The target is a BD-FAE-like domain-containing protein from Actinomycetes.

Target sequence: MSRAPVSPLPLVYGPHPDQVADLFLPAAEPGPRAPLVLFFHGGFWRAEHDRRHVAGFAGALAAQSGCAVVSVEYRRVGGGGGWPVTFTDTALAVDQVPRLAAQAAPGRIDPARVVYAGHSAGGHLALWAALRHRLPDGAPGRTGTPPAVLGVLALTPTADLAWADELGSGRGAVAAFLGGGRAQIPDRYAAADPAALGVPAGRTVVVHGTLDEALPVAMARRYAARTGAALHELAECGHFDVIDPDSAAWPVVTGALRTIV

Starting minibinder sequence: MDEALFERIEDFFDSVFDDRSPASPLFRKLYYYFMYYYFGYGPGLEKGLAREIRKLRRKRRNGNLTPDERKLLDVLDESGFLDRRRRRR

Predicted starting complex, target first:
Amino acid sequence: MSRAPVSPLPLVYGPHPDQVADLFLPAAEPGPRAPLVLFFHGGFWRAEHDRRHVAGFAGALAAQSGCAVVSVEYRRVGGGGGWPVTFTDTALAVDQVPRLAAQAAPGRIDPARVVYAGHSAGGHLALWAALRHRLPDGAPGRTGTPPAVLGVLALTPTADLAWADELGSGRGAVAAFLGGGRAQIPDRYAAADPAALGVPAGRTVVVHGTLDEALPVAMARRYAARTGAALHELAECGHFDVIDPDSAAWPVVTGALRTIV
Amino acid sequence: MDEALFERIEDFFDSVFDDRSPASPLFRKLYYYFMYYYFGYGPGLEKGLAREIRKLRRKRRNGNLTPDERKLLDVLDESGFLDRRRRRR
Repeated sequence: MSRAPVSPLPLVYGPHPDQVADLFLPAAEPGPRAPLVLFFHGGFWRAEHDRRHVAGFAGALAAQSGCAVVSVEYRRVGGGGGWPVTFTDTALAVDQVPRLAAQAAPGRIDPARVVYAGHSAGGHLALWAALRHRLPDGAPGRTGTPPAVLGVLALTPTADLAWADELGSGRGAVAAFLGGGRAQIPDRYAAADPAALGVPAGRTVVVHGTLDEALPVAMARRYAARTGAALHELAECGHFDVIDPDSAAWPVVTGALRTIV
Repeated sequence: MDEALFERIEDFFDSVFDDRSPASPLFRKLYYYFMYYYFGYGPGLEKGLAREIRKLRRKRRNGNLTPDERKLLDVLDESGFLDRRRRRR
């Protein structure tokens, strides 16, 4: 039996109440500084869903992977988020949180060894964060150089926003998030949609259950085929097995993370 | 799921997920499915929810329910949620 998990350390990366995160340290203390996972929760970018719902996942991942895990909060639709605010929050988090985490836990974290991770809508944000160097000129969050990230662990990600909108995923969640459909606001899709932005920085690994009830595994297949991302399809898994430490997906999730760090 | 049942389910999960109450991974998954199903986030979520409820019912048959799991299952059984729809398929 592993040691009881330590309470997470709160981080504040901006002035808004949702510009916060929780740092989960790995259980083992001796040895070299840990890599850091910045994790973005799902919930179709809507304010009804927040990081409390993934605290168990984040703690288990930290305890079992040897990585520190930061569970990031961000402004969401219905809570002051959406275009462009959710994207500027994501950019601010990935730019500030590695330093903040290393400062909060001195000697424990290597802020130069970062993985972006996310589930569902948060998987979209993790992919997007590693694509910021490919954004169009003038787009929110654009950087001049590739992010210095080891890679992306994308768990059942919303990897293709235009396709998700066509399907009506999340009860029109993409249109609510971006402010319309691709035909009305093509420039926002060009700045937001991982499927339109090419290959993310670092190594990308996607994990997706074939029984996924919220996002079809076909979306992951097409994304991986176009980008060269590694894809683990899980024949017996639905949308939430990839964030469930007791599921058959869990060894695949932790194994995938090991291939990135 | 009607609004009255959803409110009972939401109140139940609020009581279990506060910072002083542990929750099992099955409960976290059930919560996600109830929320996504109620908000209409995808056409297949009823299947996922039904699958997770069946796991809970198997746990009852094996005598392994926690008190909180028993309470949730009692609410679901009293309401008839998803039982009639499954038999009609």

All the structures and binding effects described here came from prediction, and none was measured.

The first mutant, Y32H+L45M, was predicted to benefit binding relative to the starting design. In the binder's second helix, His32 did what the tyrosine had done, hydrogen bonding to the backbone of the target's His53 and resting against His53, Phe240 and Ile243. In the third helix, Met45 kept leucine's contact with the target's Glu213 and also reached Ala214. The longer, flexible side chain may have fitted that surface better, though either swap could have supplied the gain. This mutant became the incumbent, the design to beat.

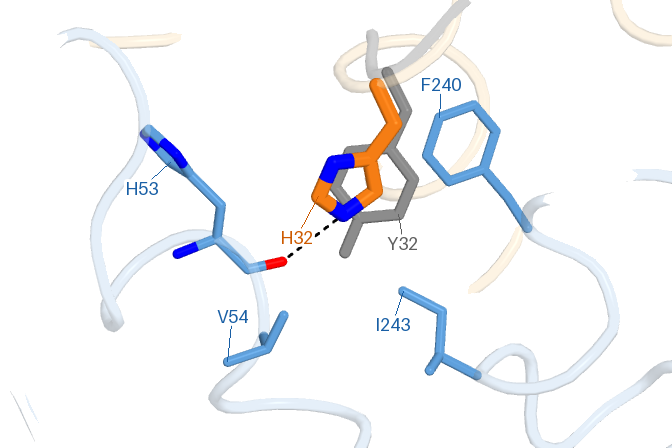
Y32H beside the target's His53, Val54, Phe240 and Ile243, with the old side chain in gray, the new one in orange and target residues in blue. Dashes in these pictures mark polar contacts in a single prediction; the description keeps to bonds found in a majority of the models.

Setting Y31S+Y33S against the incumbent gave the incumbent a large advantage in predicted binding. On the second helix, Tyr31 had hydrogen bonded to the target's His53 and leaned against it, while Tyr33 had hydrogen bonded to Glu213 and touched Phe240. The mutant could not be placed reliably on the target. Serine keeps a hydroxyl but has neither the reach nor the broad face of tyrosine, so losing both rings probably removed too much of the contact surface.

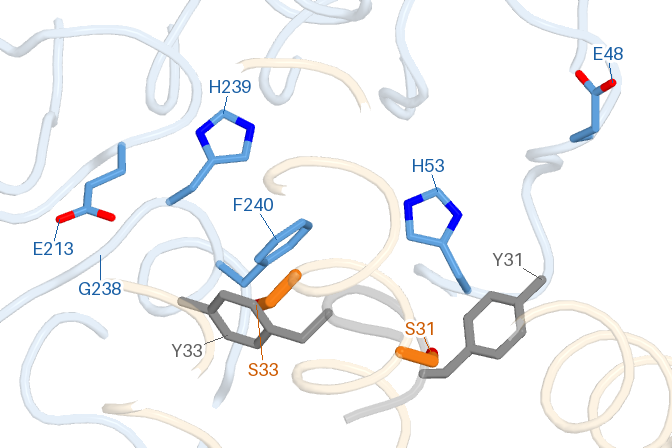
Y31S and Y33S, with target residues including His53, Glu213 and Phe240.

Predicted affinity decreased after P43N+M45Y, with the incumbent as reference. Neither proline nor asparagine at binder position 43, in the third helix, made a lasting target contact. Tyr45 kept Glu213 and Ala214 and added Phe240, but elsewhere the binder's Pro25, Arg28 and Tyr36 lost touch with the target's Pro245, Gly56 and Gly43, respectively. The bulkier ring or the loss of a rigid proline may have shifted how the binder sat.

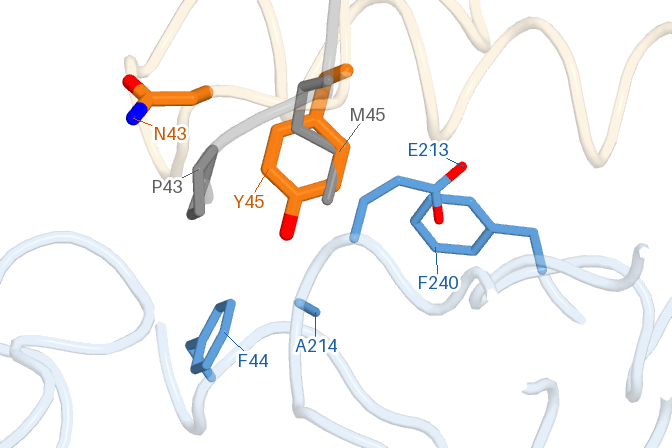
P43N and M45Y, with the target's Phe44, Glu213, Ala214 and Phe240.

Y41W+M45P was likely to be highly detrimental to binding compared with the incumbent. Tyr41, in the loop between the second and third helices, had nestled among the target's Phe44, Arg46, His49 and Gly170, and Met45 had covered Glu213 and Ala214. No dependable arrangement emerged for the mutant. Tryptophan may have been too large for that niche, and proline, which lacks a backbone NH, may have disturbed the third helix.

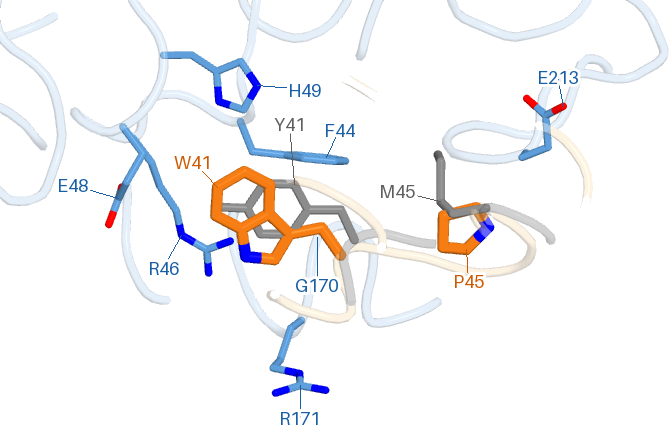
Y41W and M45P, with target residues including Phe44, Arg46, His49, Gly170 and Glu213.

Between Y31F+F39Q and the incumbent, the advantage in predicted binding went to the mutant. Phe31 gave up the hydrogen bond to the target's His53 but stayed against it, suggesting that the hydroxyl was dispensable. At the end of the second helix, Gln39 traded phenylalanine's contact with Glu48 for a hydrogen bond to His49, which its amide was well suited to make. The binder's Tyr41 gained contact with the target's Arg171 and lost its packing against His49. Both swaps were carried forward, their separate contributions unknown.

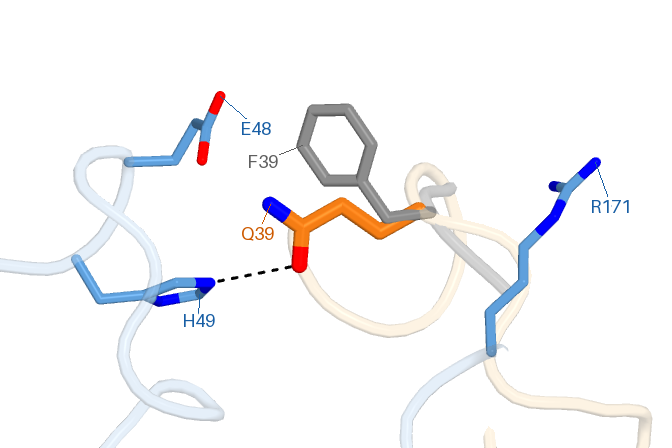
F39Q, with the target's Glu48, His49 and Arg171.

Following H32N+M45F, modelled affinity fell below the incumbent's. Asn32 touched only the target's Phe240, losing Ile243 and both the contact and the backbone hydrogen bond with His53. Phe45 met the same residues as methionine had. A few contacts formed elsewhere, but the binder's Asp14 lost a salt bridge to the target's Arg52, and Phe17 left Arg52 and His53. Asparagine was plausibly too small to span the site that histidine had filled.

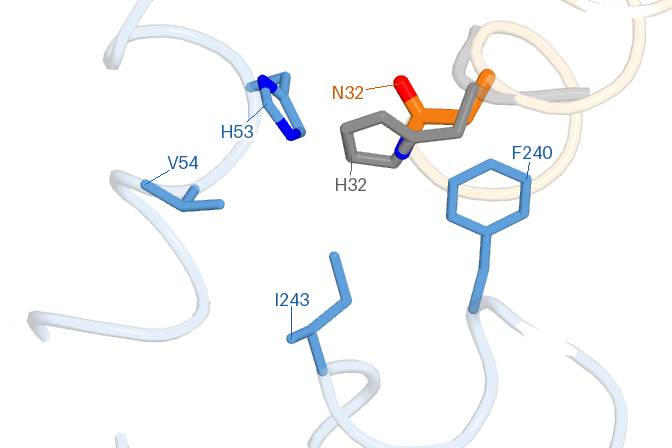
H32N, with the target's His53, Val54, Phe240 and Ile243.

R20F+H32Y was expected to do great harm to binding relative to the incumbent. In the loop before the second helix, Arg20 had had no consistent partner, whereas Phe20 lay against the target's Asp22 and Ala55. Tyr32 retained histidine's neighbours and added His49, but lacked the hydrogen bond to the His53 backbone. Tyrosine had made that bond in the starting design, so it was capable of doing so. These contacts did not readily explain so large a drop.

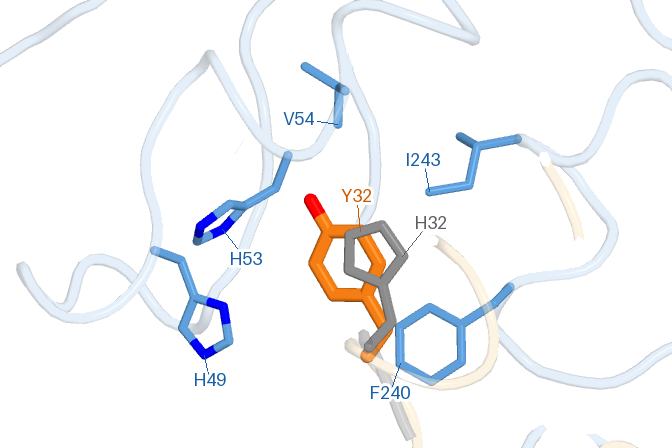
H32Y, with the target's His49, His53, Val54, Phe240 and Ile243.

In predicted binding, F17N+Q39Y held the advantage over the incumbent. The binder's Phe17, a loop residue, had rested on the target's Arg52 and His53, while the smaller, polar Asn17 hydrogen bonded to the Arg52 backbone. Tyr39 exchanged the hydrogen bond with His49 for contact with Glu48.

The surrounding loop changed partners too. Asp19 met the target's Pro8, albeit close to the like-charged Asp22, and Arg20 hydrogen bonded to Ser7. Meanwhile, the binder's Asp18 and Arg28 lost polar links to Arg52, and Tyr41 lost one to Arg46. The resettled loop may have helped, but the swaps were not separated, and both entered the new incumbent.

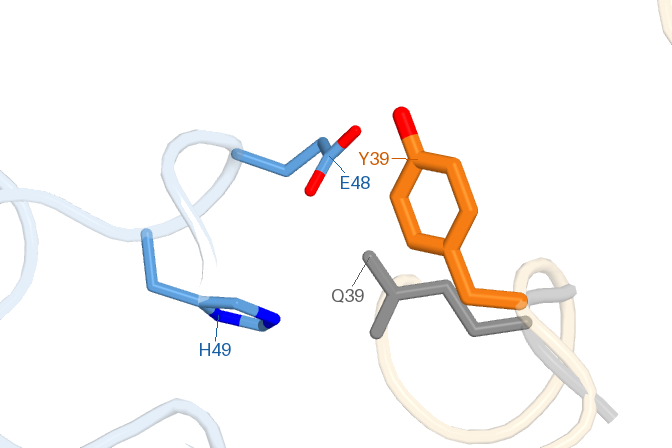
Q39Y, with the target's Glu48 and His49.

Computed affinity dropped from the incumbent's level with D19R+F31H. Arginine removed the like-charge pairing with the target's Asp22, but Arg19 found no stable partner and gave up Pro8. His31 still touched His53. The binder's loop also lost the hydrogen bonds from Asn17 to Arg52 and from Arg20 to Ser7, along with Pro22's contact with Gly56. Any relief from repulsion was apparently outweighed, perhaps by this loosening of the loop.

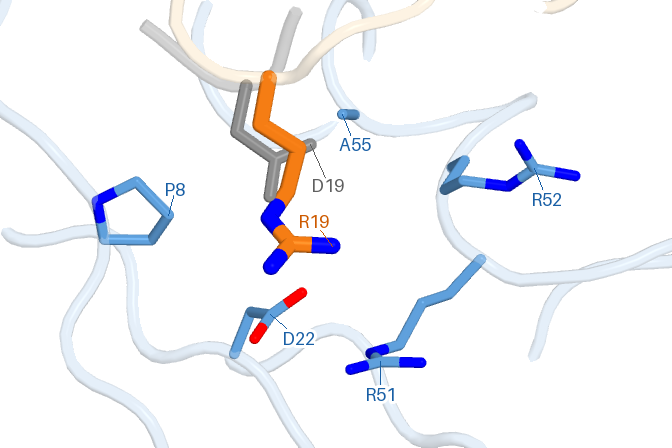
D19R, with target residues including Pro8, Asp22 and Arg52.

Relative to the incumbent, H32P+Y36Q was likely to be very damaging to binding. His32 had linked the target's His53 to Phe240 and Ile243. One helical turn along, Tyr36 had hydrogen bonded to the Gly43 backbone while contacting Phe44, His49, Ala214, His239 and Phe240. The prediction left the mutant's position uncertain. Proline probably strained the helix, and glutamine could hardly have filled the space of so enclosed an aromatic ring.

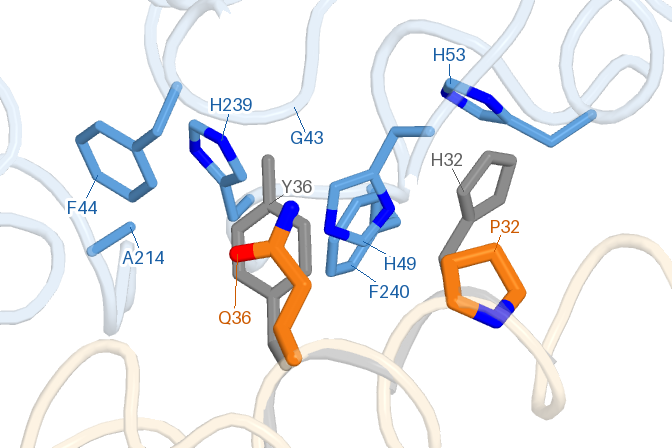
H32P and Y36Q, with target residues including Gly43, Phe44, His49, His53 and Phe240.

P25K+Y41R versus the incumbent came out heavily in the incumbent's favor for predicted binding. Pro25, early in the second helix, had sat against the target's Pro245 and Asp246. Tyr41 had occupied its niche and hydrogen bonded to His49. With both replaced, no trustworthy binding mode was found. Lysine might have seemed a match for Asp246, but it lacks proline's compact shape, and Arg41 would have brought positive charge near the target's Arg46 and Arg171.

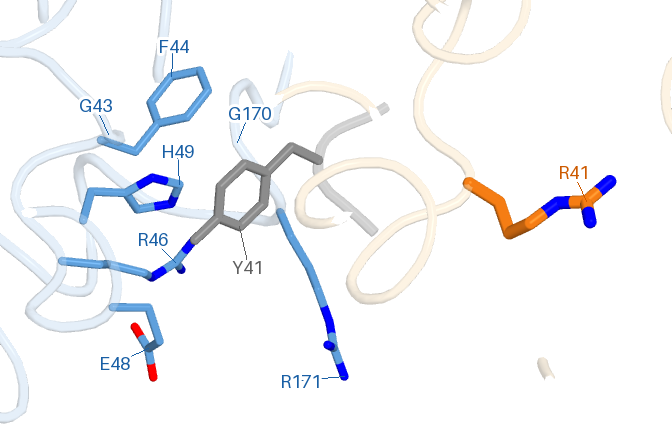
Y41R, with the mutant laid onto the incumbent's pose, among target residues including Phe44, Arg46, His49 and Arg171.

With F31L+Y39R, predicted affinity declined against the incumbent. Leu31 did not maintain phenylalanine's contact with the target's His53, and the binder's Phe13 met that residue instead. Arg39 stayed against Glu48 and made a backbone hydrogen bond to Arg171, but formed no salt bridge despite the opposite charges. Tyr41 regained its bond to Arg46, while Asn17 touched Arg52 without hydrogen bonding and Asp19 left Pro8. A flat ring at position 31 may have suited His53 better than a branched chain.

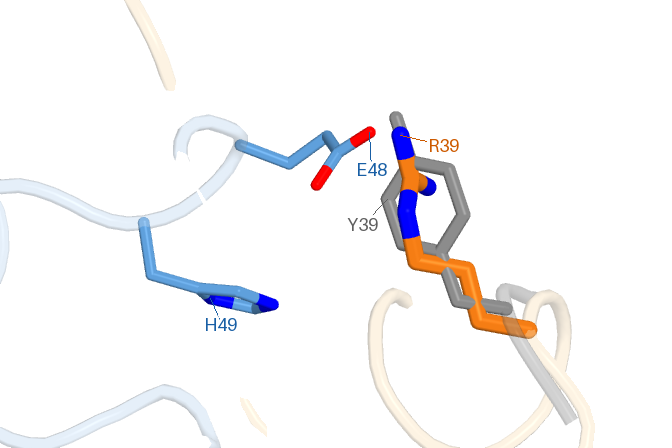
Y39R, with the target's Glu48 and His49.

Y33H+G40E was predicted to be sharply detrimental to binding compared with the incumbent. Tyr33 had joined the target's Glu213 and Phe240, and Gly40, in the loop after the second helix, had only grazed Arg171. The mutant had no well-defined placement. Histidine may have been too short to reach Glu213. Glutamate offered a charge to complement Arg171, but the turn may have needed glycine's backbone freedom.

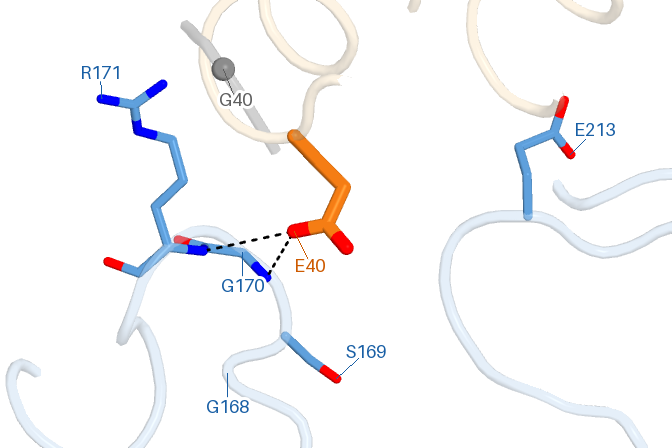
G40E, with target residues including Gly170, Arg171 and Glu213.

Comparing D19S+Y39Q with the incumbent put the incumbent ahead in modelled binding. Ser19 shed the like-charge pairing with the target's Asp22 but, like arginine before it, lost Pro8. Gln39 touched Glu48 and made a backbone hydrogen bond to Arg171, without its earlier bond to His49. The binder's Phe13 gained His53, while Asn17 lost its hydrogen bond to Arg52 and Pro22 left Gly56. Those losses had also accompanied D19R, hinting that Asp19 helped organize the loop, although it was never changed alone.

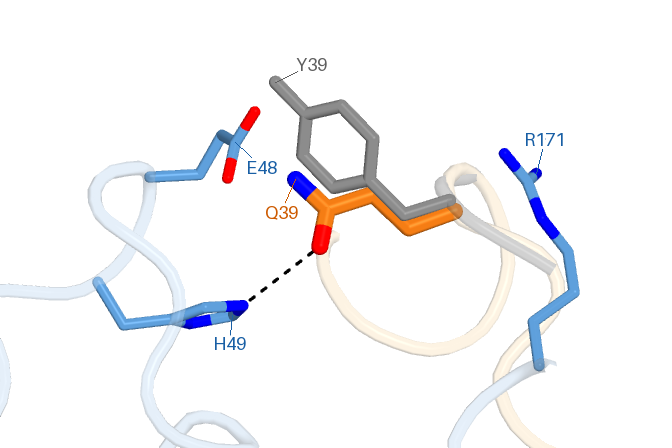
Y39Q, with the target's Glu48, His49 and Arg171.

The best design overall was the incumbent established by F17N+Q39Y. It differed from the start by F17N+Y31F+Y32H+F39Y+L45M, had a confidently modelled interface and was predicted to bind far better.

Final minibinder sequence: MDEALFERIEDFFDSVNDDRSPASPLFRKLFHYFMYYYYGYGPGMEKGLAREIRKLRRKRRNGNLTPDERKLLDVLDESGFLDRRRRRR

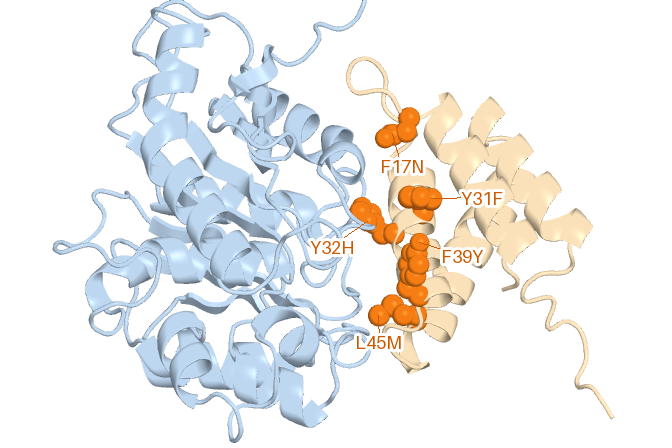
The whole final complex, with the target in pale blue, the binder in pale orange and side chains that differ from the start as orange spheres.

For this target, the predictions favored a helix lined with rings, with the caveat that every swap was tested in a pair. That meant phenylalanine at binder position 31 and histidine at 32 against the target's His53, Tyr33 reaching Glu213 and Phe240, and Tyr36 and Tyr41 around Phe44 and His49. Tyrosine at 39 beside Glu48 and flexible methionine at 45 over Glu213 and Ala214 completed the preferred surface. At its edges, the favored design kept compact Pro25, Gly40 and a polar loop of Asn17, Asp19 and Arg20. The binder's Lys29 formed salt bridges with the target's Asp241 and Asp244, and its Arg51 with Glu213, though neither was varied.

The predictions argued against replacing the central rings with small polar side chains, putting proline at 32 or 45, substituting tryptophan or arginine for Tyr41, and placing an aromatic ring at 20 or 45. They also gave no support to choosing swaps by charge alone, since mutants that offered an opposite charge or removed a like one all had weaker predicted binding.